Client: The target is the IstB-like ATP-binding protein domain-containing protein from Bacillaceae: MDQQTQLIQLCKDLRLPSIRKMVQDTSNFNHPNQAYEVLLQVLKQEKADRFIRAKQNRIRAANFPQKKLLDELVEEALPE

The starting nanobody is: EVQLVESGGGLVQAGGSLRLSCVASGITISNKPIAWYRQPPGNERDWVATILFGRTYYADSVKGRFTVSRDNAKNTLYLQMNSLEPEDTATYYCWDLFTGIWGQGTLVTVSS

This is the structural model for those sequences.
């Protein structure tokens, strides 16, 4: 699987449509291979960080409700 | 013309702190992915940290010790380096993922 394909799949898994659109068009980058290497490291780290946050949120949810799906949509819907 | 200029490097004792600056001109950094890299003497450039869409990401070797921040008004990216170790000795560069442009670098020397 090439770097662009891996990035697109990571963006889908992480629900990051703005980043997905950016990586789909290689003309957004003067040096796409180098940029994609960095983005792969970054998005793999984001996936791991979200797994840790999701575990911590389940522990806290016993004390108050969390609207995780809405929070994720709001995060992605503010591209500025 | 697009330029990235790093500064703030120097000699520091192990356990000390430094803050590096990357000042950009010719581009606006507020919504761009900018990375910090470092090149230890005699070695290849290693990724250190990246800021992307308001989120920051770090190499395992610097997590918890280094913090990236950005001042959009000054068009400047910062790298706060705490608890420095001799293995952090390197020339530090900022790199713009879109243009592929590197800065000139700033040398950090951490003595034991």
């Amino acid at each position: 699987m090439d770097q662009q394909t891996q990035l697109i799949q990571l963006c889908k898994d992480l629900r990051l449509p703005s980043i997905r659109k950016m990586v789909q068009d290689t003309s957004n980058f003067n040096h796409p291979n180098q940029a994609y290497e960095v983005l792969l490291q970054v998005l793999k780290q984001e996936k791991a960080d979200r797994f840790i946050r999701a575990k911590q949120n389940r522990i806290r949810a016993a004390n108050f409700p969390q609207k995780k799906l809405l929070d994720e949509l709001v995060e992605e819907a503010l591209p500025e | 013309e697009v330029q990235l200029v790093e500064s703030g490097g120097g000699l520091v004792q192990a356990g000390g702190s430094l803050r590096l600056s990357c000042v950009a001109s010719g581009i606006t950094i507020s919504n761009k992915p900018i990375a910090w890299y470092r090149q230890p003497p005699g070695n290849e450039r290693d990724w250190v940290a990246t800021i992307l869409f308001g989120r920051t990401y770090y190499a395992d070797s610097v997590k918890g010790r280094f913090t990236v921040s950005r001042d959009n008004a000054k068009n400047t990216l910062y790298l706060q380096m705490n608890s420095l170790e001799p293995e952090d000795t390197a020339t530090y560069y900022c790199w713009d993922l879109f243009t592929g442009i590197w800065g000139q670098g700033t040398l950090v020397t951490v003595s034991s």

Consultant: All the structures and binding effects discussed here are computed predictions, not measurements.

Client: Numbering sequentially along each chain, what happens with glutamine in place of the binder's Tyr58, in CDR2?

Consultant: Predicted affinity is about the same, so the starting design remains the baseline. Both residues make a backbone hydrogen bond with the target's Gln45, which may explain the tolerance. Elsewhere, binder Arg55 is no longer near the like-charged target Arg50, while binder Trp95 loses contact with target Val38.

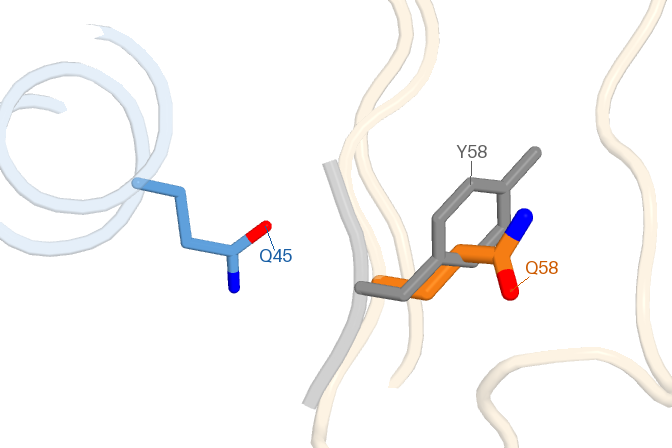
Glutamine (orange) in place of Tyr58 (gray), with the target's Gln45 (blue). Throughout, dashed lines are the polar contacts of just the one model drawn; the text counts only contacts that most of the models share.

Client: What about arginine in place of Lys32, in CDR1?

Consultant: This mutant is a better predicted binder and becomes the baseline. The positive charge is retained, and neither side chain touches the target consistently, so the contacts do not explain the gain.

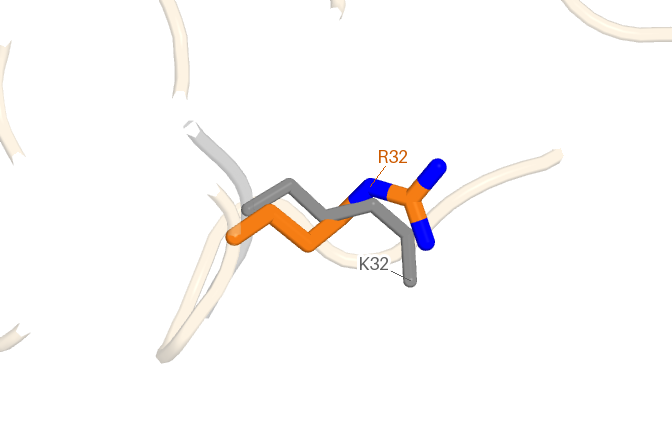
Arginine in place of Lys32, with no target residue close enough to draw.

Client: And phenylalanine in place of Thr56, in CDR2?

Consultant: The mutation is predicted to be tolerated, without a clear gain, and is not kept. Neither residue has a steady partner on the target, so the added ring apparently finds no surface to bury itself against.

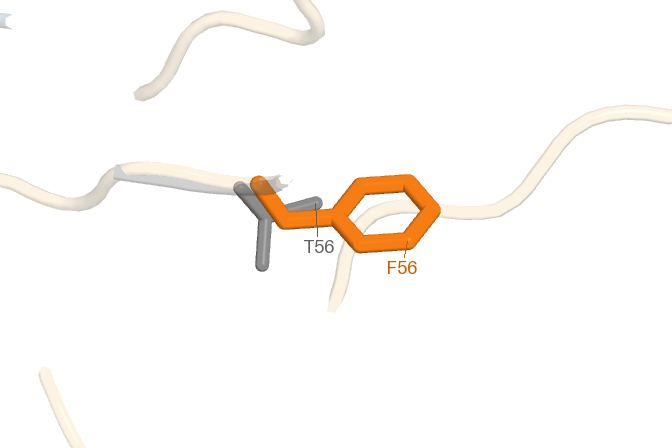
Phenylalanine in place of Thr56, with no target residue near enough to show.

Client: How does leucine in place of Tyr57, in CDR2, fare?

Consultant: Predicted affinity decreases sharply. The tyrosine lies against the target's Val42, Gln45 and Glu46 and hydrogen-bonds to Glu46, whereas the mutant cannot be placed reliably on the target. Leucine has neither a broad ring nor a side-chain donor, and either absence could matter.

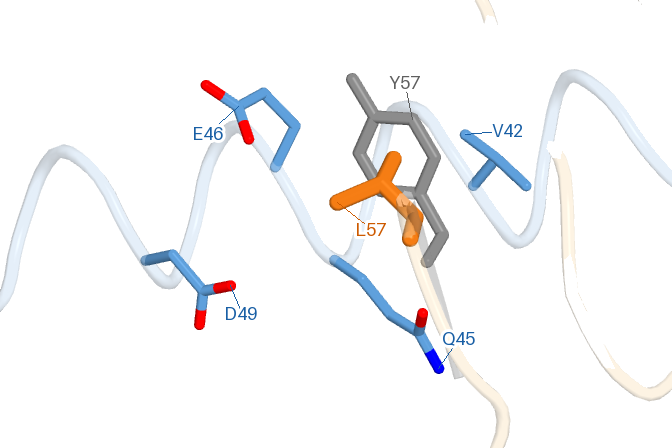
Leucine in place of Tyr57, with target Val42, Gln45, Glu46 and Asp49.

Client: What does tyrosine in place of Thr99 do in CDR3?

Consultant: It gives a predicted loss. Threonine makes a backbone hydrogen bond with the target's Asn30, while tyrosine only grazes Asn30 and His31. The larger residue may keep the two loops from fitting closely, and a new contact between binder Thr50 and target Val38 does not make up for the change.

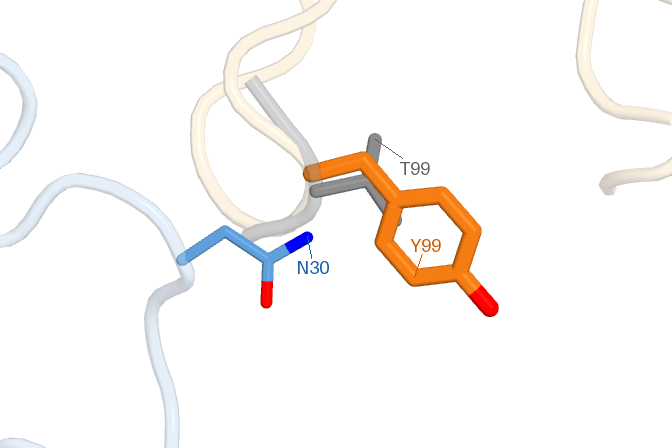
Tyrosine in place of Thr99, with target Asn30.

Client: Back in CDR2, what about tryptophan in place of Tyr58?

Consultant: That mutant is a poorer predicted binder. The backbone hydrogen bond with target Gln45 persists, so the contacts offer no clear cause. Since glutamine is tolerated here, the bulk of tryptophan may be the difficulty.

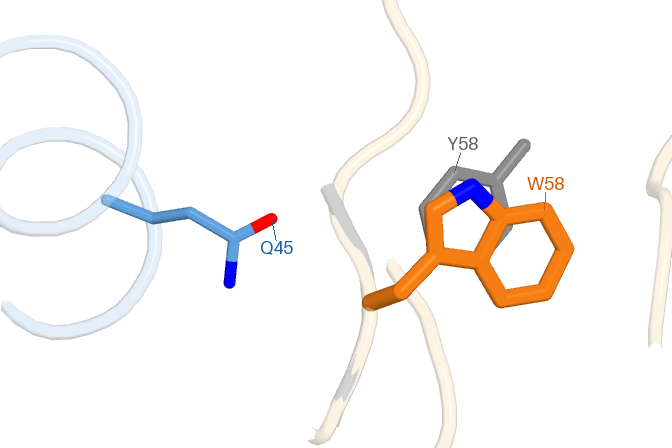
Tryptophan in place of Tyr58, with target Gln45.

Client: And phenylalanine in place of Leu52, also in CDR2?

Consultant: Predicted affinity hardly changes, and leucine stays. Leucine touches the target's Ile19, while phenylalanine also reaches Met22, Leu39 and Val42, and binder Leu97 gains contact with target Phe29. This hydrophobic patch seems to accept either side chain, but touching more of it brings no evident benefit.

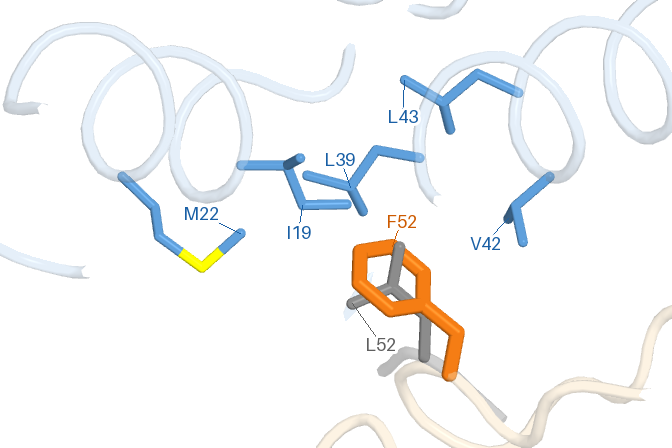
Phenylalanine in place of Leu52, with target Ile19, Met22, Leu39, Val42 and Leu43.

Client: What follows from isoleucine in place of Leu97, in CDR3?

Consultant: Predicted affinity decreases. Both isomers rest against Ala35, Val38 and Leu39 on a target helix, so no missing partner accounts for it. Isoleucine branches closer to the backbone and may fit that surface less comfortably.

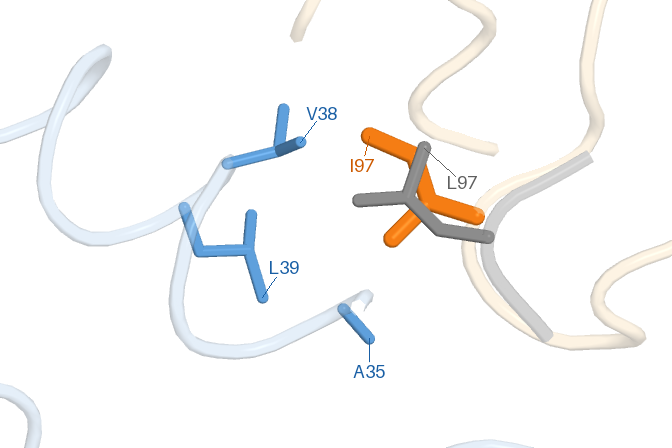
Isoleucine in place of Leu97, with target Ala35, Val38 and Leu39.

Client: How about arginine in place of Pro33, in CDR1?

Consultant: This mutation is predicted to be damaging. Proline sits against the target's Met22, but arginine finds no lasting contact. Binder Leu97 also trades target Val38 for Phe29. Losing a compact nonpolar contact, or proline's restraint on the loop, could be responsible.

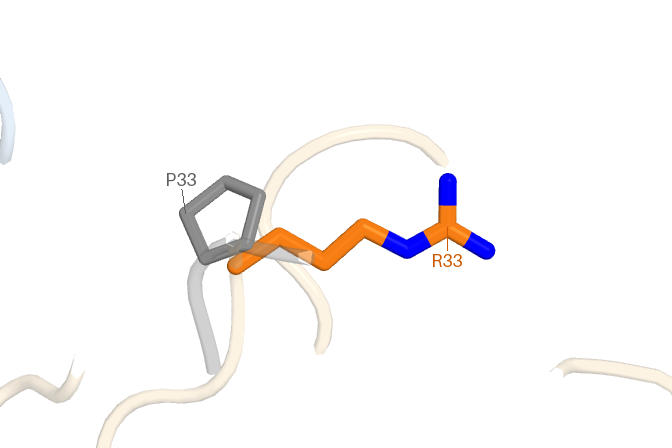
Arginine in place of Pro33, with the old binder laid onto the new pose and no target residue close enough to draw.

Client: What happens with glutamate in place of Leu97, in CDR3?

Consultant: There is a large predicted loss. Where leucine covers target Ala35, Val38 and Leu39, this mutant has no dependable bound arrangement. Burying a carboxylate there would probably strip away its water without supplying a polar partner.

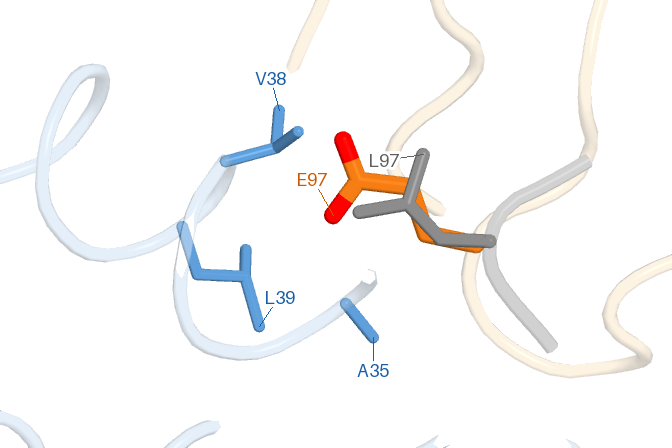
Glutamate in place of Leu97, with target Ala35, Val38 and Leu39.

Client: And arginine in place of Leu52, in CDR2?

Consultant: The mutant is a far poorer predicted binder. Leucine's contact with target Ile19 gives way to an uncertain placement of the whole nanobody. A charged group seems ill suited to the greasy patch that accommodates leucine and phenylalanine.

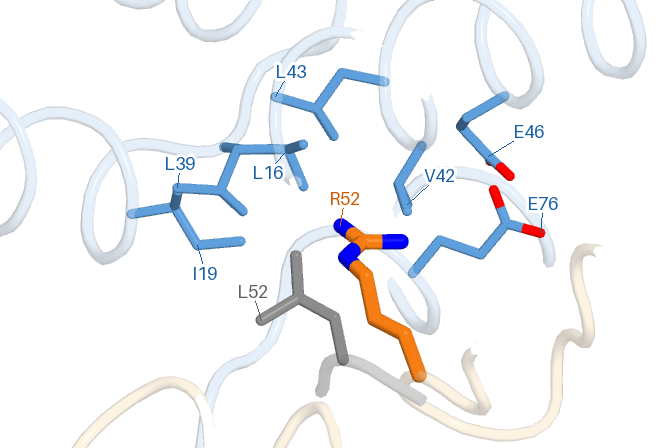
Arginine in place of Leu52, with target residues including Leu16, Ile19, Leu39, Val42 and Glu46.

Client: What about lysine in place of Leu52?

Consultant: It is predicted to be severely damaging too. No convincing complex emerges to compare with leucine's contact on target Ile19. Lysine and arginine differ in shape but share a positive charge, which points to the cost of burying that charge.

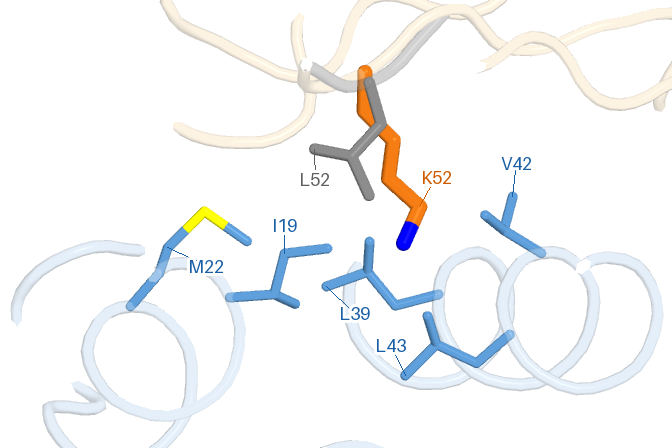
Lysine in place of Leu52, laid onto the earlier design's pose, with target Ile19, Met22, Leu39, Val42 and Leu43.

Client: How does aspartate in place of Gly100, in CDR3, fare?

Consultant: Predicted affinity increases greatly, and Asp100 joins Arg32 in the baseline. Glycine only brushes the target's His31, whereas aspartate rests against it and forms a hydrogen bond. A carboxylate is a good acceptor for histidine, which plausibly explains the gain. Elsewhere, binder Phe53 picks up target Ser18 and binder Phe98 picks up target Asn28, while binder Trp95 loses target Ala35.

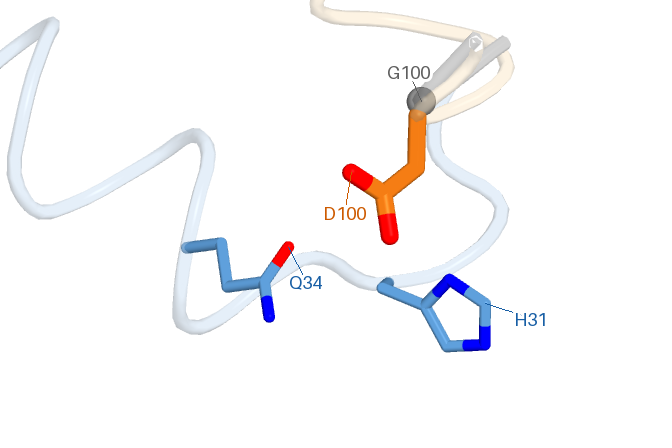
Aspartate in place of Gly100, with target His31 and Gln34.

Client: What does tryptophan in place of Tyr57 do in CDR2?

Consultant: It is predicted to be advantageous and is carried into the baseline. Like tyrosine, tryptophan lies against target Val42, Gln45 and Glu46 and hydrogen-bonds to Glu46. The binder's framework Trp47 also gains contact with Val42. The broader ring may cover the helix better while still offering a donor, a combination that leucine lacks.

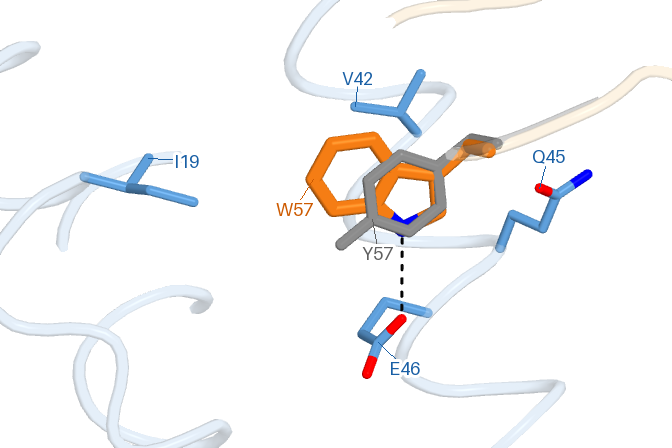
Tryptophan in place of Tyr57, with target Ile19, Val42, Gln45 and Glu46.

Client: And leucine in place of Phe98, in CDR3?

Consultant: Predicted binding is essentially level, so the baseline stands. Leucine keeps the contact with target Phe29 and the hydrogen bond between its own backbone and that of target Asn30. It gives up the target's Met22 and Asn28, and binder Phe53 also loses Met22. The retained interactions may therefore matter more than the ring's extra reach.

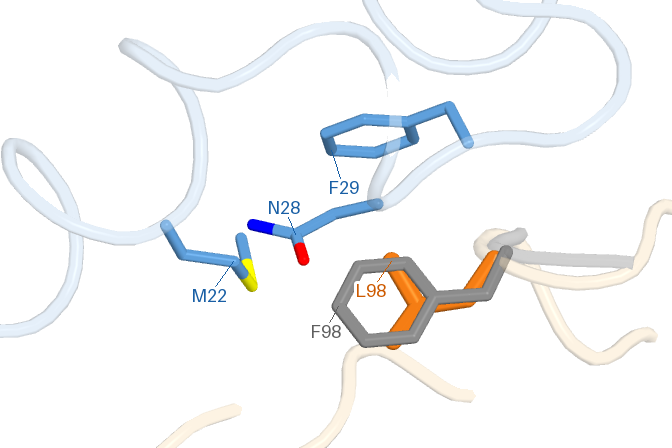
Leucine in place of Phe98, with target Met22, Asn28 and Phe29.

Client: What about tyrosine in place of Leu52, in CDR2?

Consultant: That brings a steep predicted loss. In this baseline leucine touches target Ile19 and Met22, but the mutant has no trustworthy position on the target. Phenylalanine is tolerated, albeit on an earlier baseline, so the likely problem is tyrosine's hydroxyl, through added polarity or length.

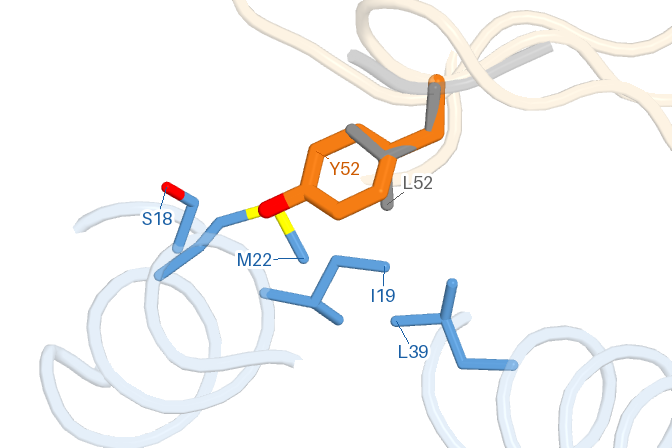
Tyrosine in place of Leu52, laid onto the earlier design's pose, with target Ser18, Ile19, Met22 and Leu39.

Client: Which design comes out best overall?

Consultant: The one with arginine in place of Lys32, tryptophan in place of Tyr57 and aspartate in place of Gly100. It is a far better predicted binder than the starting nanobody, and its interface is modelled with confidence.

Its sequence is: EVQLVESGGGLVQAGGSLRLSCVASGITISNRPIAWYRQPPGNERDWVATILFGRTWYADSVKGRFTVSRDNAKNTLYLQMNSLEPEDTATYYCWDLFTDIWGQGTLVTVSS

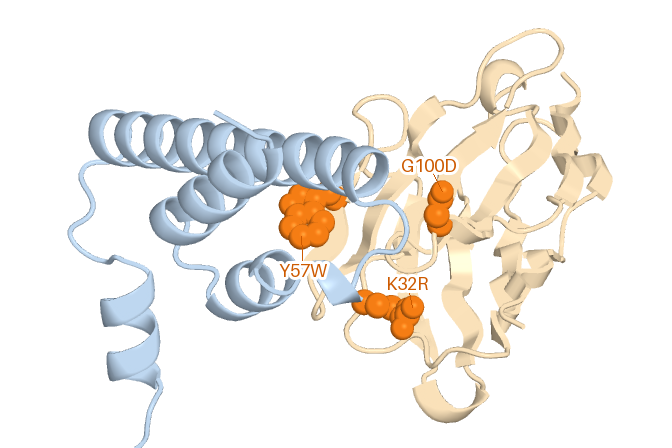
The final complex, with the target pale blue, the binder pale orange and the side chains that differ from the start as orange spheres.

Client: So what does this target want from a binder?

Consultant: The predictions favor a hydrophobic center with well-placed polar partners around it. On the binder, position 97 favors leucine against target Ala35, Val38 and Leu39, and position 52 takes leucine or phenylalanine against target Ile19. Position 57 favors an aromatic ring that can donate a hydrogen bond to target Glu46, with tryptophan ahead of tyrosine.

Along the target's loop, the predictions favor binder Asp100 against His31, together with backbone hydrogen bonds to Asn30 from binder Thr99 and from phenylalanine or leucine at 98. In CDR1 they favor keeping Pro33 against target Met22, and prefer Arg32 for reasons the contacts do not reveal.

They argue against charge at binder positions 52 and 97, tyrosine at 52 or 99, leucine at 57, tryptophan at 58 and arginine at 33. Even isoleucine at 97 lowers predicted affinity, so shape appears to matter as well as hydrophobicity.